# Antibody Fv design review: DUF3892 domain-containing protein

The target was a bacterial DUF3892 domain-containing protein.

Target sequence: MADARVTCISKPNPQSPHEHITHLGNPAADWMWTREQVIQSIDAKTNTFYVLDPSTGKRADIGVVRDAGKAPYLRTHADGRWNNNLLALNQCPL

Starting Fv, numbered sequentially along each chain: VH: EVQLQQFGAELVKPGASVKISCKASGYTFTDYNMDWVKQSHGKSLEWIGDIDPVDGDTVYNQKFKGKATLTVDKSSSTAYMELRSLTSEDTAIYYCARKKGSGLDHWGQGTSVTVSS VL: DIVMTQSPSSLSVSAGEKVTMSCKSSQSIYEDIPQSDLLAWYQQKPGQPPKLLISGASKRQSGVPDRFTGSGSGTDFTLTISSVQAEDLAVYYCQNNKDRRGTFGAGTKLELK

This is the structural model for those sequences.
């Protein structure tokens, strides 16, 4: 089981919410996965994913948000709370 | 474009310490771990350790624990290695190198450390 | 720590010949992220720092000639030079990078006759 730092995301535009993130990756570690691949890995407990918070230097873990009747999506959380650290990441390279 | 700049030479006495630097440019310093590698004259490469520049977290080759200390200064994009209690066995060229995926994709030119009495 | 064993320690060949060298790890160096064997090959020419040739066991770096091929998986890895040229005189090192620990093999020295 790897514990993977995420440093980039892909979304259609800068204002896109968490639900529109399509990819997560780390170019320095040579990977970029679809949201579905990351969700599947979290659900199967094969890997864990996180970002480092630039304001505090602290870790925020990535979890799966499942709202009734909607597609699952990814979001970061720390100290028992969801946060927006995932949205702050740079766009993944093409 | 990616550059890792090291000074070329240090002459030091046995028992002393030396701190060598590696200034990075041409990329986002905090996105990539920095590795340090020793090469004695005519010998193979020895991996010393790796440092995560975001939080200063380190992994060391067991052979170099107590010998080498890796640090970073994020504000100057500079990595440092301090070698303590120098002996003649520490005489070598010391490289910094950027870790990308499974390899070290950019290397400094090396700092030659000579330990003599 | 994972031990990397390279063989042979040296090779002497003529220009144009095919060269194969071996790197074996003491345990698997595969990681689920990025779903590859974390093996790198380096070329070091006299008086120079090493140059990364191949990462992920088989991915050639930008600017590395097609004659360099990395192959293998698990614990057994091979670097092949399909037609050796004069500028390929160097020592070749393999390195694992599993778990952030970047141990090197002892190297294979390539000499031209």

The structures and effects described here are unverified predictions from a structural model, not measurements.

## CDR-H3 and CDR-L1

In step 1, heavy-chain G101F likely disfavored complex formation by a wide margin relative to the starting design, the initial reference. Gly101, in CDR-H3, had made a backbone-to-backbone hydrogen bond with Ala28, in a short helix of the target. With phenylalanine, the model could not place the antibody reliably, perhaps because a rigid ring did not fit where the backbones met.

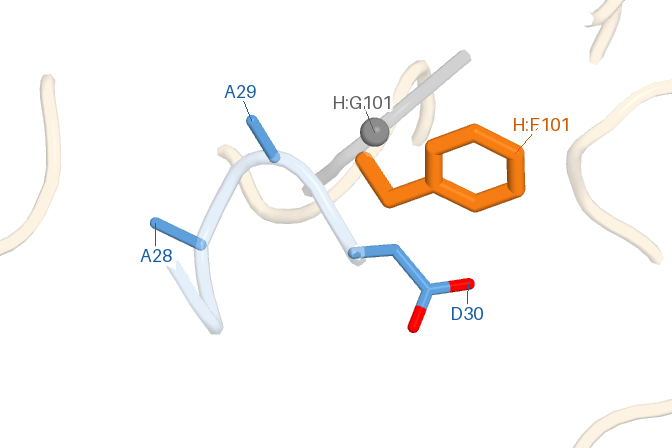
Heavy-chain G101F near target Ala28, Ala29 and Asp30, with the old residue in gray, the new one in orange and the target in blue. Each close-up shows one of several predicted models, with close polar atoms joined by dashes; the text goes by what most predictions agree on, which may be fewer bonds.

Step 2 examined heavy-chain G101Y, and predicted binding was greatly diminished. Again the backbone bond to target Ala28 gave way to an uncertain placement. Adding a hydroxyl did not rescue the ring, so Gly101 stayed.

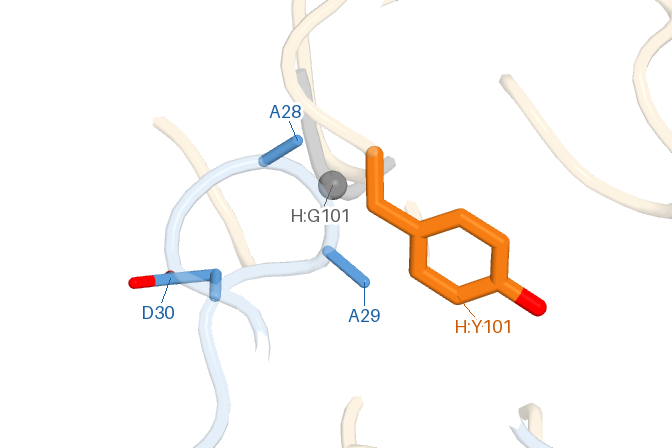
Heavy-chain G101Y near target Ala28, Ala29 and Asp30.

In step 3, the light-chain D32K variant's affinity was estimated to be lower than the reference's. Asp32, in CDR-L1, had only grazed target Trp33 and Asn47, yet the lysine variant had no dependable binding geometry. Such faint contacts did not explain the loss, and Asp32 was kept.

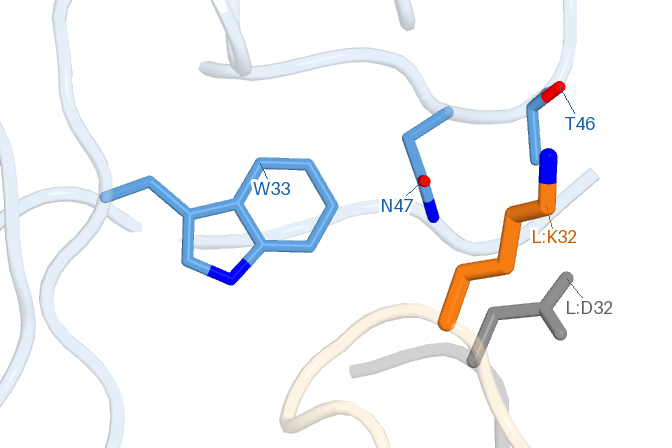
Light-chain D32K near target Trp33, Thr46 and Asn47.

In step 4, heavy-chain G101K likely favored complex formation strongly, and it became the reference. Lys101 kept the backbone bond to target Ala28, lay against Ala29 and hydrogen-bonded through its backbone to Asp30. Heavy-chain Lys100 lost its bond to the backbone of target Pro27 but settled against Asp30, while heavy-chain Asp31 gained a salt bridge with target Arg5 and contact with Thr7. The position evidently had room for a side chain, and a slender, flexible one may have fitted where the rings could not. Positive charge near Asp30 could also have helped.

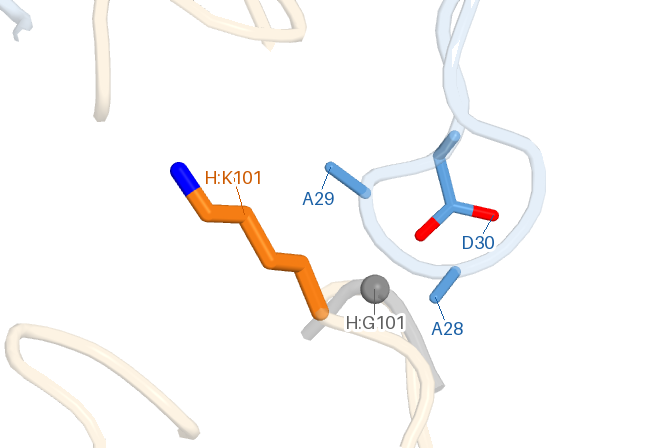
Heavy-chain G101K near target Ala28, Ala29 and Asp30.

## CDR-H1 and CDR-H2

Step 5 tested heavy-chain Y32V, which sharply diminished predicted binding. Tyr32, in CDR-H1, had rested on target Ala28, and with valine no convincing complex emerged. A short, branched side chain probably could not replace the ring's broad surface over the helix. Tyr32 was retained.

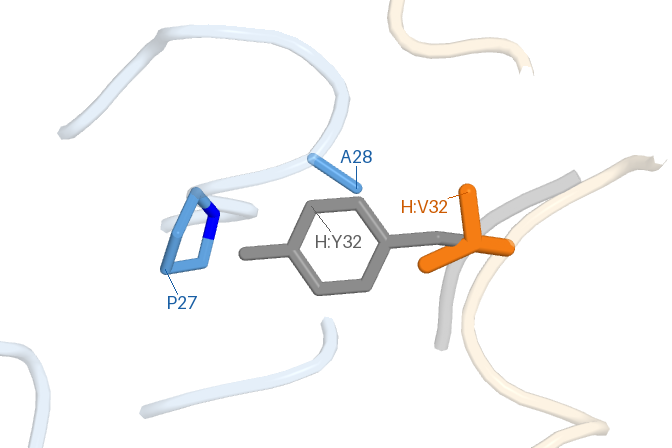
Heavy-chain Y32V near target Pro27 and Ala28.

In step 6, the estimated affinity of heavy-chain D55H exceeded that of the reference, and the mutation was carried forward. Asp55, in CDR-H2, had no lasting contact with the target. Histidine reached Leu52 and Gly57, in the target's strands, and hydrogen-bonded to the Gly57 backbone. A compact polar ring plausibly suited this mix of hydrophobic surface and exposed backbone. The gain came even though light-chain Ile33 lost target Phe49 and light-chain Gln35 drew back from target Trp33.

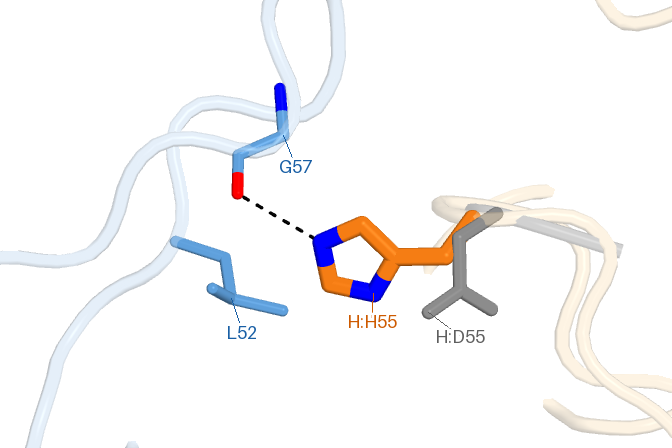
Heavy-chain D55H near target Leu52 and Gly57.

## CDR-L1 and the target's tryptophans

In step 7, light-chain I33D likely disfavored complex formation severely and was dropped. Ile33 had nestled against target Ala2, Trp31, Trp33 and Asn47, whereas aspartate held no stable contact. Heavy-chain Lys101 also lost its hold on target Ala29 and Asp30, and light-chain Pro34 left Asp30. A new hydrogen bond from heavy-chain Thr28 to target Asn90 did not compensate. Burying a carboxylate against tryptophans is costly, and losing this hydrophobic anchor seemed to unsettle CDR-H3 too.

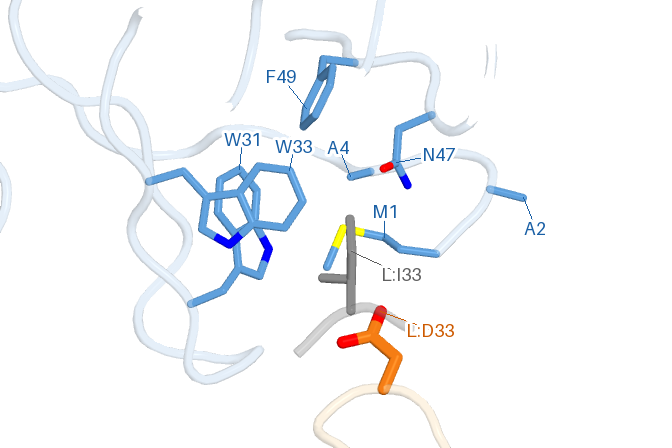
Light-chain I33D near target Ala2, Trp31, Trp33, Asn47 and Phe49.

Step 8 examined light-chain P34G. Binding was predicted to be much weaker, so proline stayed. Pro34 had sat against target Asp30, but glycine only brushed Asp30 and Trp31, and neighboring light-chain Ile33 lost target Ala2 and Asn47. Proline restricts the backbone while glycine frees it, so Pro34 probably helped hold Ile33 in position.

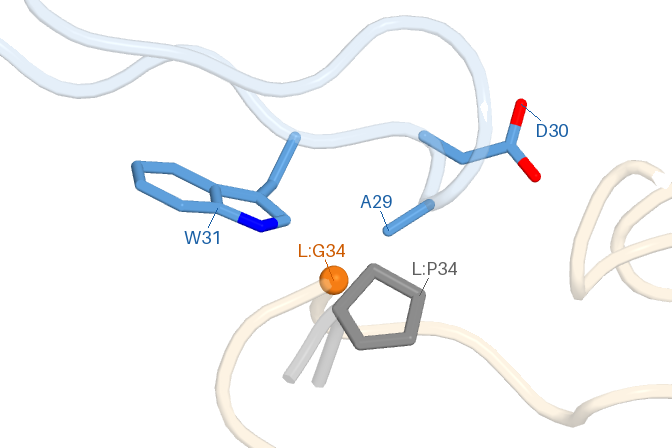
Light-chain P34G near target Ala29, Asp30 and Trp31.

In step 9, the light-chain Q35K variant's affinity was estimated to be close to the reference's, and it was not adopted. Glutamine and lysine both merely skimmed target Trp33, consistent with a peripheral position. Light-chain Ile33 lost target Ala2 at no evident cost, suggesting that this contact mattered little.

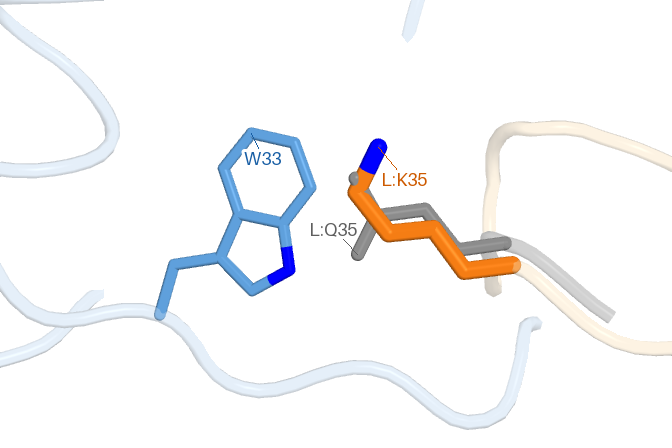
Light-chain Q35K near target Trp33.

## CDR-H2 and CDR-H1 along the target's strands

In step 10, heavy-chain D52E likely favored complex formation, and it joined the reference. Neither aspartate nor glutamate at this CDR-H2 position touched the target consistently, so the contacts offered no explanation. An indirect effect on the loop's shape was possible.

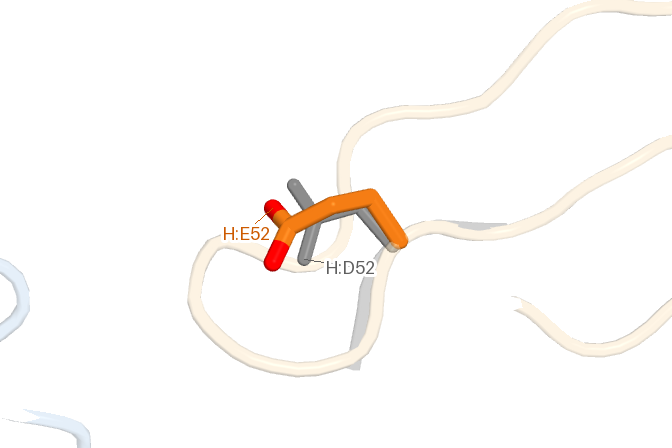
Heavy-chain D52E, with no target residue close enough to be drawn.

Step 11 tested heavy-chain D31Y, and modelled binding was diminished. Asp31 had formed a salt bridge with target Arg5 and leaned on Thr7. Tyrosine preserved only the Thr7 contact, which pointed to the charge pairing as the valuable part. Asp31 was kept.

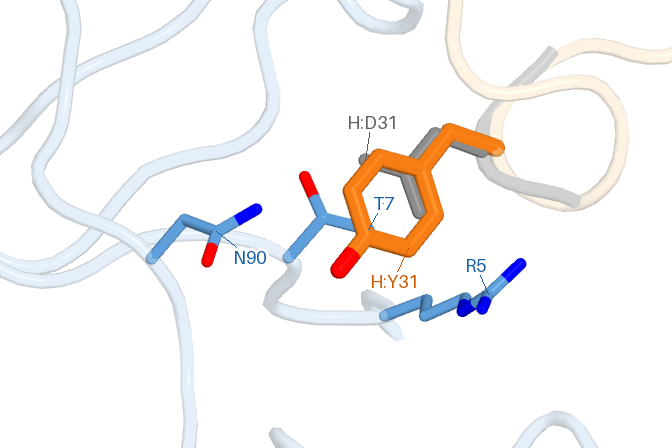
Heavy-chain D31Y near target Arg5, Thr7 and Asn90.

In step 12, heavy-chain T30F had an estimated affinity similar to the reference's and was left out. Both residues hydrogen-bonded to target Arg5 through their backbone and touched Pro54, in a target loop. A backbone bond can survive a change of side chain, which may explain the tolerance. Heavy-chain framework Lys74 lost its hydrogen bond to the Pro54 backbone without a net penalty.

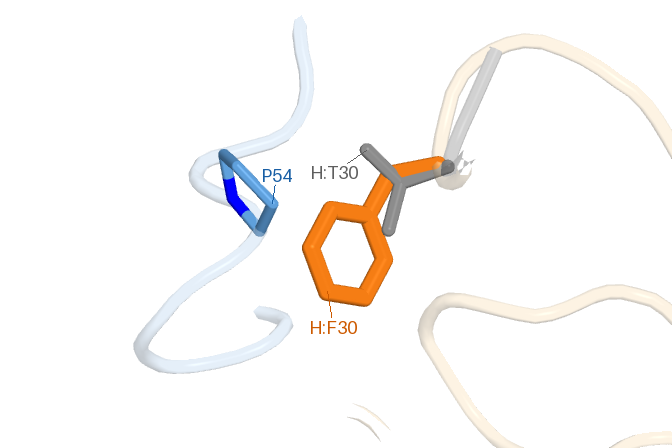
Heavy-chain T30F near target Pro54.

## Heavy-chain contacts at Asp30, Gly57 and Ala28

In step 13, heavy-chain K100H likely disfavored complex formation strongly and was rejected. Lys100 had lain against target Ala28 and Asp30 and formed a salt bridge with Asp30. Histidine still touched both and hydrogen-bonded to the Pro27 backbone, but the salt bridge disappeared, as did the backbone bond from heavy-chain Lys101 to Asp30. Shorter and mostly neutral, histidine was apparently a poor partner for this carboxylate.

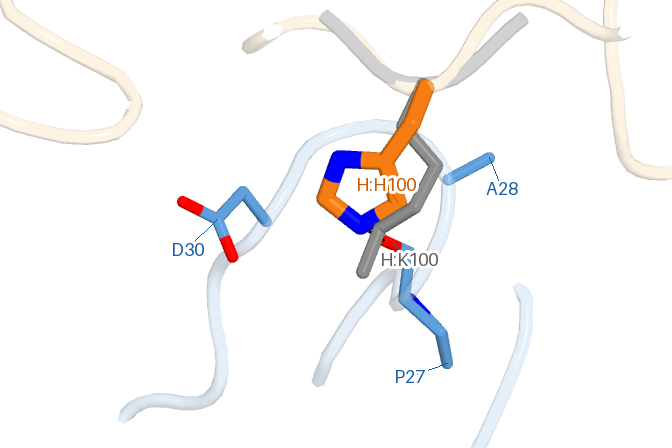
Heavy-chain K100H near target Pro27, Ala28 and Asp30.

Step 14 examined heavy-chain S102Y, and expected binding fell steeply. Ser102 had hydrogen-bonded to target Asp30 through both its backbone and its side chain. With tyrosine, the model found no reliable arrangement of the complex. Its hydroxyl sits at the far end of a bulky ring and presumably could not reproduce serine's close approach, so Ser102 stayed.

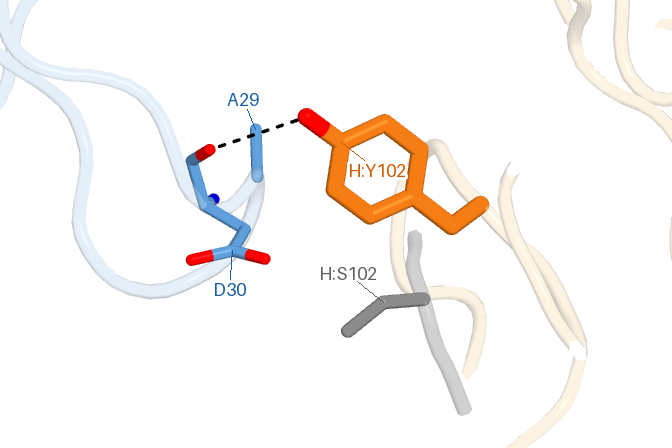
Heavy-chain S102Y near target Ala29 and Asp30.

In step 15, the heavy-chain H55Y variant's affinity was estimated to be lower than the reference's. Like histidine, tyrosine contacted target Leu52 and Gly57 and hydrogen-bonded to the Gly57 backbone. The contacts therefore did not account for the difference, though the smaller ring may have fitted more comfortably. His55 was retained.

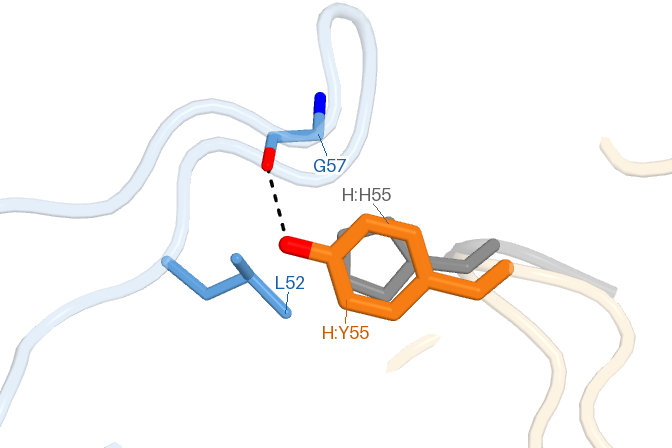
Heavy-chain H55Y near target Leu52 and Gly57.

In step 16, heavy-chain Y32W likely left complex formation about unchanged, and the reference stood. Tryptophan kept tyrosine's contact with target Ala28 and extended to Pro27. Together with the valine result, this suggested that an aromatic face mattered here but a larger one added little.

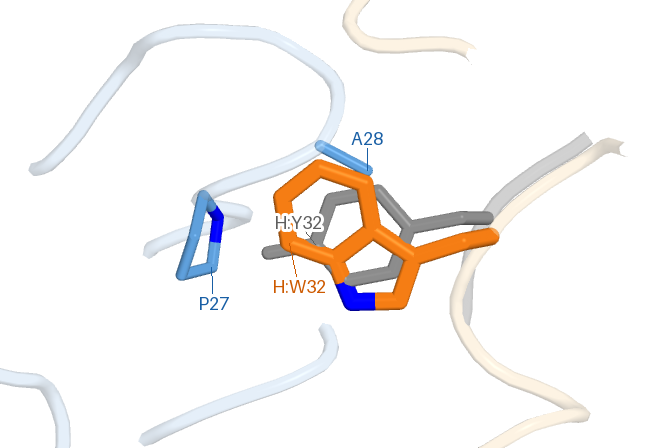
Heavy-chain Y32W near target Pro27 and Ala28.

## What the target wants from a binder

The best design carried heavy-chain D52E+D55H+G101K with an unchanged light chain. It was predicted to bind far better than the starting design, with a confidently modelled interface.

Best design: VH: EVQLQQFGAELVKPGASVKISCKASGYTFTDYNMDWVKQSHGKSLEWIGDIEPVHGDTVYNQKFKGKATLTVDKSSSTAYMELRSLTSEDTAIYYCARKKKSGLDHWGQGTSVTVSS VL: DIVMTQSPSSLSVSAGEKVTMSCKSSQSIYEDIPQSDLLAWYQQKPGQPPKLLISGASKRQSGVPDRFTGSGSGTDFTLTISSVQAEDLAVYYCQNNKDRRGTFGAGTKLELK

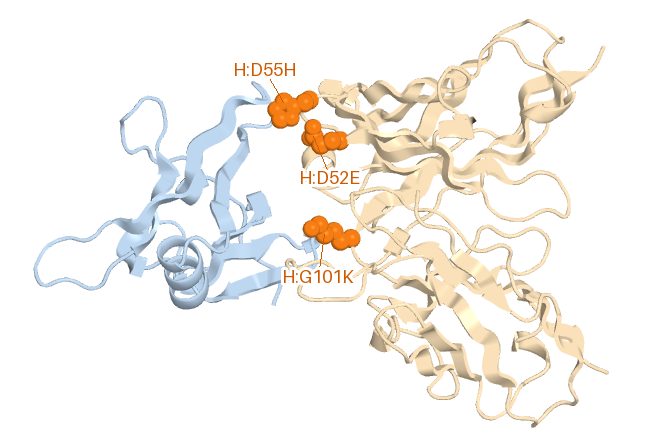
The whole final complex, with the target in pale blue, the binder in pale orange and the side chains that differ from the start as orange spheres.

The predictions favored an interface centered on target Ala28 to Asp30. They called for a lysine at heavy-chain 100 to pair with Asp30, a flexible lysine at 101 to follow the helix, and a small hydrogen-bonding serine at 102. An aromatic residue at heavy-chain 32 covered Ala28.

Around that center, they favored an acidic residue at heavy-chain 31 for target Arg5 and histidine at heavy-chain 55 for Leu52 and Gly57. Target Trp31 and Asn47 suited a hydrophobic residue at light-chain 33, supported by proline at 34. Glutamate at heavy-chain 52 and aspartate at light-chain 32 were preferred for unclear reasons, while heavy-chain 30 and light-chain 35 each tolerated the one substitution tried.

The predictions argued against aromatic rings at heavy-chain 101 or 102, a small side chain at heavy-chain 32, an acid at light-chain 33, glycine at light-chain 34, and giving up the salt bridge to either target Asp30 or Arg5.